Reshaping an antibody interface against a GIY-YIG nuclease family protein

A surface that mixes acidic and basic side chains with small nonpolar patches is awkward to bind. Each polar group that gets covered gives up water and needs a new partner, and a charge that suits one spot may be repelled at the next. An antibody Fv faces this problem here, on the helices and loops of a bacterial GIY-YIG nuclease family protein. Every structure and outcome below is computed, with nothing measured in a laboratory.

The target sequence is: MNIIFDEHEFSLPTRIAEWEPPKKPGLYVILKADLSSSPIPLKPIYFGQTRNFAERGFLKSHENYKYWVKEAGSEDSIFIAIYIMLGSIEEERKTMEDDLIAKYRPVCN

The starting antibody is: VH: QVKLVESGGGVVQPGRSLRLSCEASGFTVSKSYMHWVRQAPGKGLEWVAVIFGKSGYTYYADSVKGRFTISRDNSKNTVFMQMDSLRAEDTAVYYCHRGERYDKTRSDYWGQGTLVTVSS VL: DIQMTQSPSTLSASVGDRVTITCRASQFIYGRLAWYQQKPGKAPKLLIYKIDNLESGVPSRFSGSGSETHFTLTISSLQPDDVATYYCQETYKGIYTFGQGTKVEIK

Structure prediction before any mutation:
């Protein structure tokens, strides 16, 4: 089941340890379990953007990775969903990232 | 060469209004987090407001909510702050500040400040 | 509403002394902590961002440290040029809160 943020359809949320990054640009959302969330019991804790999800060290070398672990409780409890934006430039991705951050106010941004 | 120039400060009586301007060059204000920060004479720094994002999202300090409005005119690359119902405690130098974007490394950019004095 | 409590309010030290200024946040701020230096009549100048990252052009005698809600700015060997007021600042969720400042003086 894909997850929707601000009318944009993100991928099926996947545990970060099981996630296989595509060689594509777009937005990502880091999520944690939240039983009060519906229809999917996950809440966003961070929005980001990248020109290539498959860049070496992409998520685990992220400066906020330790805060994602803290919020989720463990590395195994972190989820990711992505929104692929083929042909996008950095400005377009950052604009959409700002809109999502403003709307959802995730704790780790 | 990033440059910020504030203007519009002056001496006004309590209850009156002023409009501050911050003209930017060397970057695009609509692509940045733009802040107002004030400093009362002999006092510390106090954050006032921010505008960011393409849509112009805004946040305000509790001390100014409902009285001050931050806005911008992207065609003039200028940020404004409309200050209504001014009080003596609003007396300060008002700085325009370009805040952090997504970059892990940044250069710090402040204007020179513009003095607002609210006194009877 | 995040409060930033800075101490001491005033600090006097000799040239060459190690100086430490502390800052406490009222809640977790996810590492969004900066330090500023301000001299009279001037705009503030950024020293440290994200707890411990030294801003370009700032002397290496300045360093930042801390975790969770307790943060420190250290000047390893105080110089006359370091006479100023220092502010900590949180930047969590795009909002700033400054500490009340620490005035550093030479004995």
């Amino acid at each position: 089941m894909n997850i929707i943020f601000d009318e944009h359809e993100f991928s099926l949320p996947t545990r970060i340890a099981e996630w296989e990054p595509p060689k594509k640009p777009g937005l990502y959302v880091i999520l944690k379990a939240d039983l009060s969330s519906s229809p999917i019991p996950l809440k966003p804790i961070y929005f980001g953007q990248t020109r290539n999800f498959a860049e070496r060290g992409f998520l685990k070398s992220h400066e906020n990775y330790k805060y994602w672990v803290k919020e989720a409780g463990s590395e195994d409890s972190i989820f990711i969903a992505i929104y692929i934006m083929l042909g996008s430039i950095e400005e377009e991705r950052k604009t959409m990232e700002d809109d999502l951050i403003a709307k959802y106010r995730p704790v780790c941004n | 060469q990033v440059k910020l120039v504030e203007s519009g400060g002056g001496v006004v009586q309590p209850g009156r209004s002023l409009r501050l301007s911050c003209e930017a060059s060397g970057f695009t204000v609509s692509k940045s987090y733009m802040h107002w920060v004030r400093q009362a004479p002999g006092k510390g720094l106090e954050w006032v407001a921010v505008i960011f994002g393409k849509s112009g999202y805004t946040y305000y300090a509790d001390s100014v909510k409902g009285r001050f409005t931050i806005s911008r005119d992207n065609s003039k690359n200028t940020v404004f702050m409309q200050m209504d119902s001014l009080r003596a405690e609003d007396t300060a130098v008002y700085y325009c500040h370009r805040g952090e974007r997504y970059d892990k490394t940044r250069s710090d950019y402040w204007g020179q400040g513009t003095l607002v004095t609210v006194s009877s | 509403d995040i409060q930033m409590t800075q101490s001491p309010s005033t600090l006097s030290a000799s040239v060459g002394d190690r100086v430490t200024i502390t800052c406490r946040a009222s809640q977790f701020i996810y590492g969004r902590l900066a330090w500023y230096q301000q001299k009279p009549g001037k705009a503030p100048k950024l020293l440290i961002y994200k707890i411990d990252n030294l801003e370009s052009g700032v002397p290496s005698r300045f360093s930042g440290s801390g975790s969770e809600t307790h943060f420190t700015l250290t000047i390893s060997s105080l110089q006359p040029d370091d006479v100023a007021t220092y502010y900590c600042q949180e930047t969590y969720k795009g909002i700033y809160t400054f500490g009340q400042g620490t005035k550093v003086e030479i004995k």

HC and LC mark the antibody's heavy and light chains, and residues without a chain label belong to the target. Numbering runs sequentially along each chain and follows no antibody convention. Each step mutates the template, meaning the best design so far.

At the start, the HC loops lie along the target helix bearing E91, T95, D98, D99 and A102. The LC loops cover E63, Y67, K70 and E71, together with the target's tail from R105 onward.

Step 1 is HC S55K with LC G94M. For binding to the target, the pair is predicted to be beneficial. HC S55, in CDR-H2, only grazes D99, whereas the lysine rests against it, hydrogen bonds to it through the backbone and forms a salt bridge with D6. In CDR-L3, the glycine has no lasting contact, and the methionine reaches I101. A positive charge near two acids and a nonpolar chain beside an isoleucine both make chemical sense, though their contributions cannot be separated. This design becomes the template.

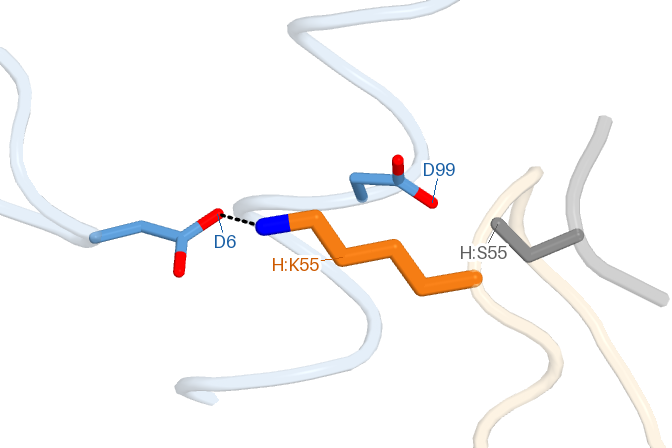
HC S55K is shown with the old side chain in gray, the new one in orange, and target D6 and D99 in blue. These views use one predicted model apiece and draw its polar contacts as dashes; the text follows the consensus of the predictions, so the two can differ.

Step 2 is LC Y30M/Y92F/K93Q. Carrying these mutations, the modelled complex appears less stable than the template. In CDR-L1, methionine keeps the contacts of LC Y30 with Y67 and C108 but loses both the packing and the hydrogen bond with E71. In CDR-L3, LC F92 still lies against V107, while LC Q93 trades packing on R105 and V107 for additional hydrogen bonds to the tail's backbone. Losing E71 is one plausible cost. The template stays.

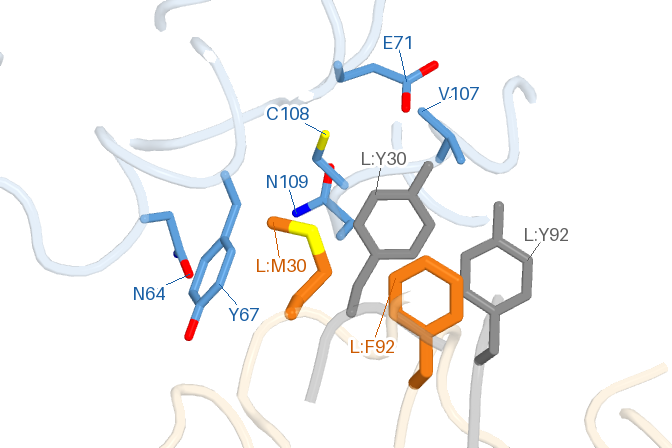
LC Y30M/Y92F is shown with target N64, Y67, E71, V107, C108 and N109.

Step 3 is HC Y59A with LC F28G. If these are introduced, the predicted verdict for binding is severe impairment. HC Y59, in CDR-H2, leans on R105 and hydrogen bonds to the backbone of A102, while LC F28, in CDR-L1, covers Y67 and K70. Neither small replacement keeps a steady contact. Aromatic rings offer broad surfaces to the long side chains of arginine and lysine, and removing both probably leaves these patches uncovered. Neither mutation is kept.

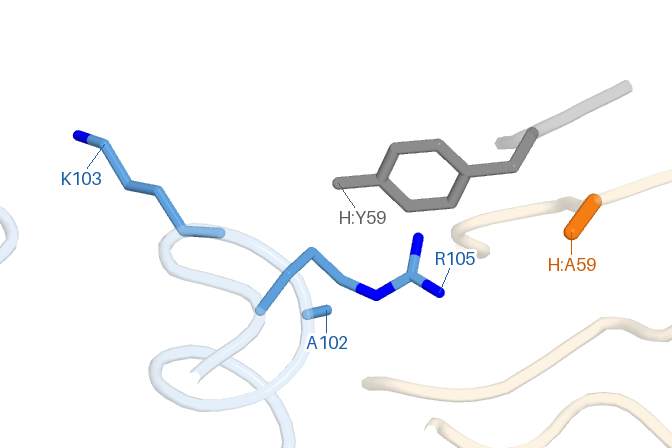
HC Y59A is shown with target A102, K103 and R105.

Step 4 is HC Y57R with LC F28Y/Y30A. Should these be adopted, the target is expected to be held much more weakly. In CDR-H2, HC Y57 spans D99, A102 and K103; arginine gives up D99 and brings a positive charge close to K103. LC Y28 retains K70 but loses Y67, and LC A30 touches Y67 without reaching E71 or C108. Repulsion and lost packing may both contribute, and the set is dropped.

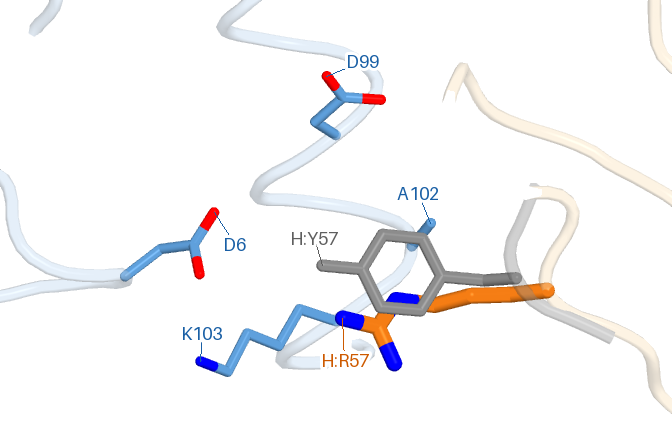
HC Y57R is shown with target D6, D99, A102 and K103.

Step 5 is LC R32S, which is predicted to harm binding. This CDR-L1 arginine hydrogen bonds to N64 and to the backbone of C108 and N109. Serine makes no lasting contact, and the salt bridge from LC K50 to E63 also disappears. Because the mutation stands alone, the loss can be assigned to it, probably because serine lacks the reach and multiple hydrogen bond donors of arginine. The arginine stays.

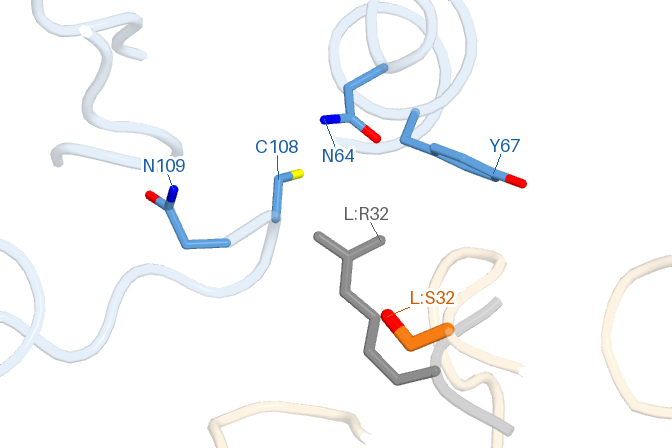
LC R32S is shown with target N64, Y67, C108 and N109.

Step 6 is HC F52D/G53N with LC K93I. With these in place, the computed complex looks far less stable than the template. In CDR-H2, the phenylalanine resting on A102 becomes an aspartate close to the like charge of D99, although the neighbouring asparagine gains a hydrogen bond to D98. LC I93 loses the lysine's backbone hydrogen bond to R105 and its packing along the tail. Acid beside acid and a looser tail are both likely liabilities. The template is unchanged.

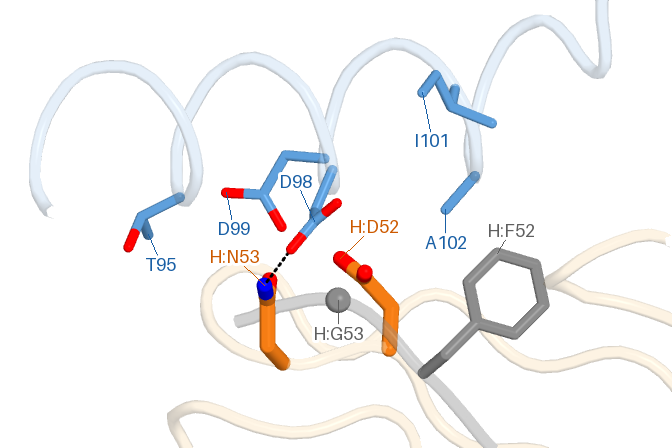
HC F52D/G53N is shown with target T95, D98, D99, I101 and A102.

Step 7 is HC K104G. If it is introduced, the prediction for binding is essentially no change. Neither lysine nor glycine at this CDR-H3 position holds a steady contact with the target, which suggests that the side chain is dispensable. The template keeps its lysine.

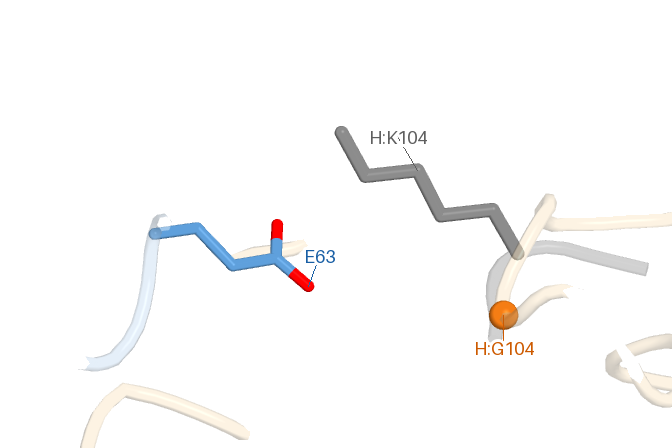
HC K104G is shown with target E63.

Step 8 is HC D103P. Should it be adopted, the target is predicted to be held more tightly. The CDR-H3 aspartate only brushes K94 and the proline has no steady partner, so direct contacts do not explain the gain. Elsewhere, HC F52 now meets D98, HC R101 meets I101 and HC Y102 hydrogen bonds to Y46. Proline restricts the backbone and removes a negative charge, either of which might help the loop settle. This design becomes the template.

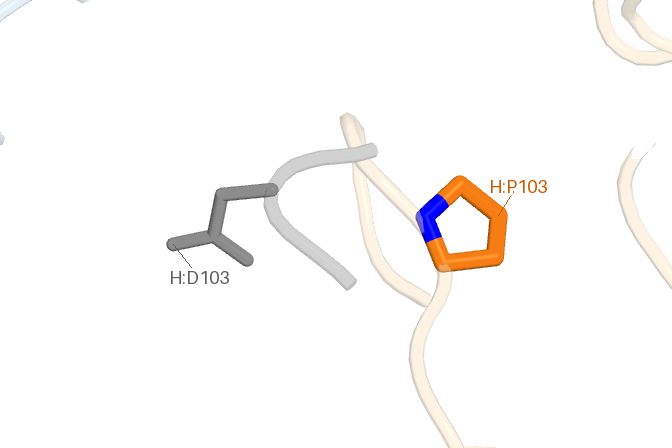
HC D103P is shown with the old binder laid onto the new pose and no target residue near enough to draw.

Step 9 is HC Y102R/K104G with LC Y92V. For predicted binding, the combination is beneficial. HC Y102 hydrogen bonds to Y46 and N109; the arginine instead lies along K94 and forms a salt bridge with D98. LC V92 keeps only a glancing contact with V107, and the bonds from HC K55 to D6 and D99 reappear. Pairing with D98 is an attractive explanation, especially as HC K104G alone is neutral on the earlier template, but the arginine is never tested by itself. All three mutations enter the template.

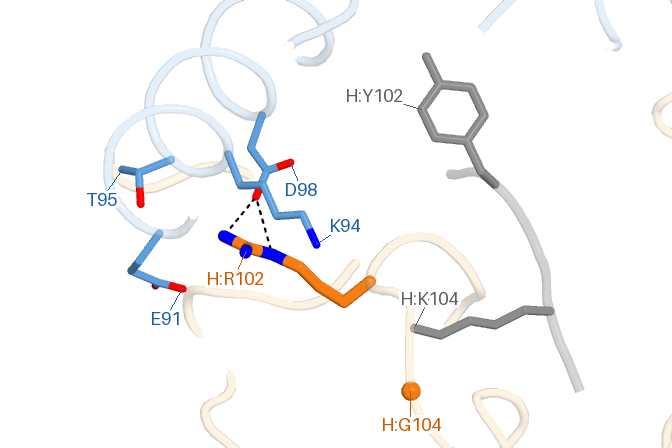
HC Y102R/K104G is shown with target E91, K94, T95 and D98, with the old binder laid onto the new pose.

Step 10 is HC F52A/G99L. Carrying this pair, the modelled complex appears about as stable as the template. Alanine gives up the ring's packing on D98 and scarcely reaches A102, while HC position 99, in CDR-H3, has no steady contact before or after. HC Y33 gains contacts with D98 and I101, which may compensate. A residue can evidently touch the target and still be replaceable. The pair is not carried forward.

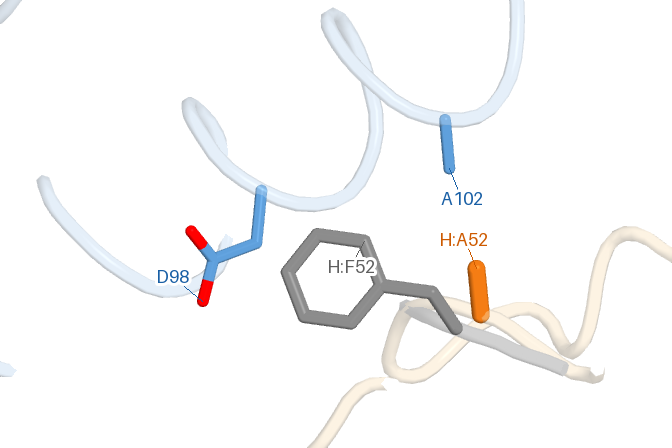
HC F52A is shown with target D98 and A102.

Step 11 is LC I95T. If it is introduced, the computed verdict for binding is impairment. Both side chains at this CDR-L3 position merely skim R105, so the local contacts leave the result unexplained. HC F52 loses its packing on D98, hinting that the larger, nonpolar isoleucine may support the arrangement of the loops. The isoleucine stays.

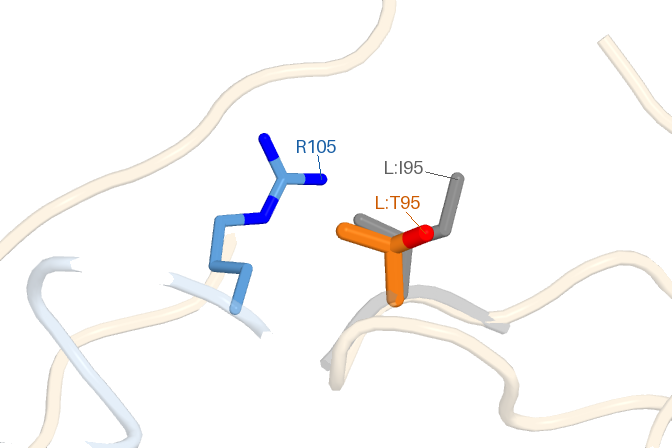
LC I95T is shown with target R105.

Step 12 is LC R32N. Should it be adopted, the target is expected to be held more weakly. Asparagine preserves the hydrogen bond to the backbone of N109 but loses the packing against that residue. Across the interface, HC K54 and HC K55 lose their backbone bonds to D99, and the salt bridge to D6 goes too. As with serine, a shorter polar side chain seems unable to stand in for arginine, which is retained.

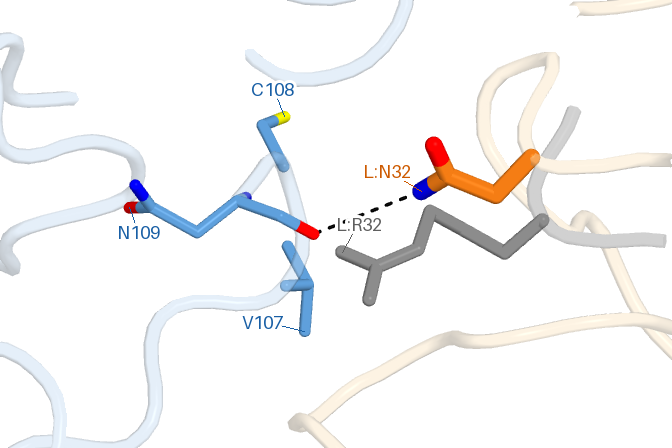
LC R32N is shown with target V107, C108 and N109.

Step 13 is HC S107L with LC R32N. For binding, this pair is predicted to be very harmful. The asparagine now hardly reaches N109, and the same CDR-H2 bonds are lost. HC position 107, in CDR-H3, has no steady target contact as either serine or leucine. Comparison with step 12 suggests that leucine adds an indirect cost in this setting, perhaps through loop shape. The template stands.

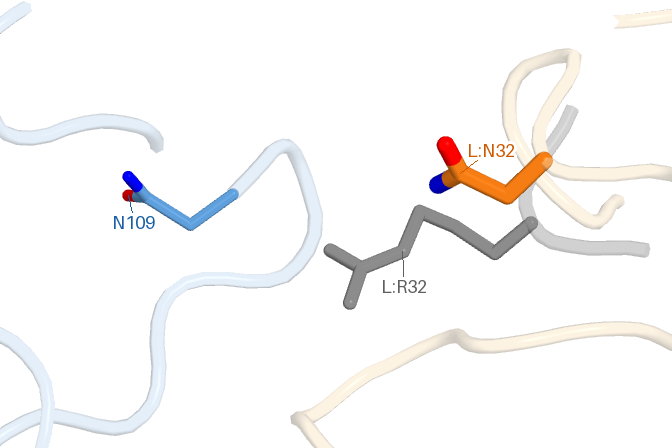
LC R32N is shown with target N109.

Step 14 is HC F52Y/Y57R with LC F28L. Carrying these, the predicted complex appears much less stable than the template. HC Y52 keeps A102 but loses D98. HC R57 gains a salt bridge with D6, yet again leaves D99 and sits near the positive K103. LC L28 keeps K70 but loses Y67. A new salt bridge does not guarantee a net gain when packing is lost alongside it. None of these is kept.

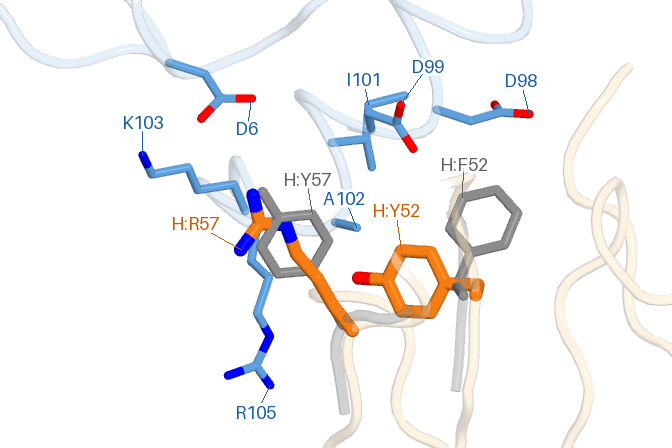
HC F52Y/Y57R is shown with target D6, D98, D99, A102 and K103 among the surrounding residues.

Step 15 is HC K54D with LC F28Y/Y30W. If these are introduced, the forecast for binding is a large impairment. The CDR-H2 aspartate hydrogen bonds to T95, but it approaches the negative E91 and loses the backbone bond to D99. LC W30 preserves the hydrogen bond to E71 while giving up Y67 and C108, and LC Y28 also loses Y67. Charge repulsion and the uncovering of Y67 are both credible causes. The template is retained.

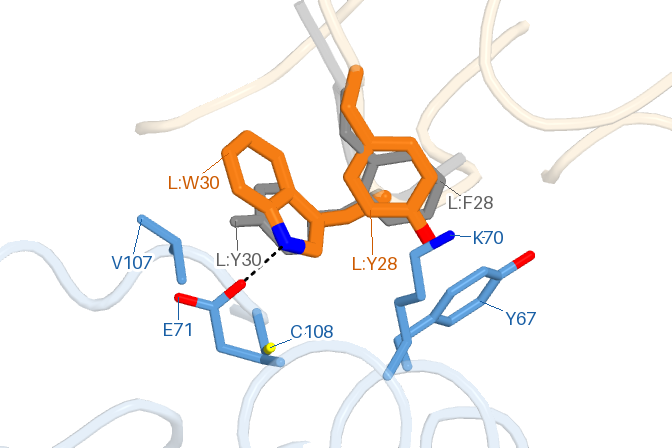
LC F28Y/Y30W is shown with target Y67, K70, E71, V107 and C108.

Step 16 is HC P103Y with LC Y30L/G31V. Should these be adopted, the modelled hold on the target becomes far weaker. HC Y103, like the proline, has no steady contact. LC L30 keeps Y67 and C108 but loses V107 and E71, and LC V31 adds bulk in CDR-L1 while only skimming E63, N64 and Y67. The whole pose shifts, so the loss is hard to trace to any one contact. The set is discarded.

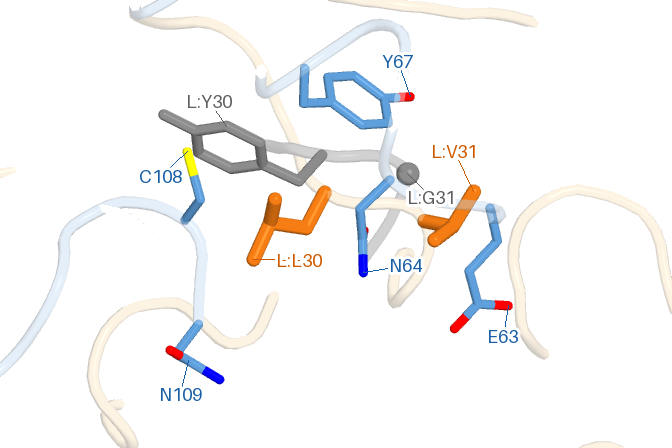
LC Y30L/G31V is shown with target E63, N64, Y67, C108 and N109, with the old binder laid onto the new pose.

The best design overall is the template from step 9, carrying HC S55K/Y102R/D103P/K104G and LC Y92V/G94M. It is predicted to bind far better than the starting antibody, and its interface is modelled with confidence.

Its sequence is: VH: QVKLVESGGGVVQPGRSLRLSCEASGFTVSKSYMHWVRQAPGKGLEWVAVIFGKKGYTYYADSVKGRFTISRDNSKNTVFMQMDSLRAEDTAVYYCHRGERRPGTRSDYWGQGTLVTVSS VL: DIQMTQSPSTLSASVGDRVTITCRASQFIYGRLAWYQQKPGKAPKLLIYKIDNLESGVPSRFSGSGSETHFTLTISSLQPDDVATYYCQETVKMIYTFGQGTKVEIK

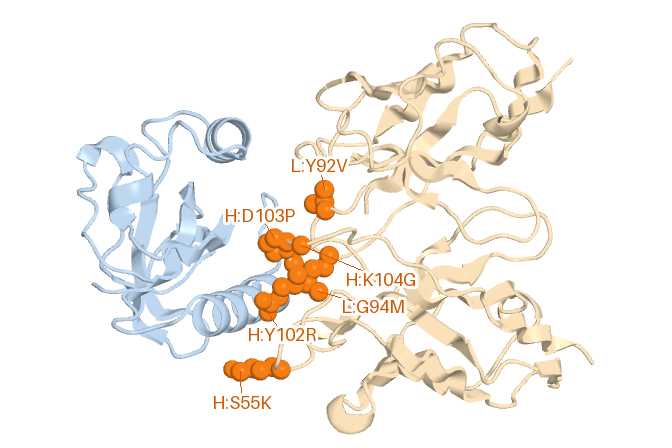
The whole final complex is shown with the target in pale blue, the binder in pale orange and the side chains that differ from the start as orange spheres.

Against this target, the predictions favor positive side chains facing the acidic groups: HC K55 at D6 and D99, HC R102 at D98, HC K31 at E91 and LC K50 at E63. They favor keeping HC Y57 and HC Y59 over the stretch from D99 to R105, LC F28 on Y67 and K70, and LC Y30 where it can both cover Y67 and hydrogen bond to E71. Along the tail, long side chains suit the models, with LC R32 at N109, LC K93 on R105 and V107, and LC M94 now on A102 and R105. Most of these preferences are inferred from contacts or combined mutations. Single mutations directly support LC R32, LC I95 and HC P103, the latter two apparently acting indirectly.

The predictions argue against acids in CDR-H2 near E91 or D99, arginine at HC position 57 beside K103, shorter replacements for LC R32, and CDR-L1 changes that let go of Y67 or E71.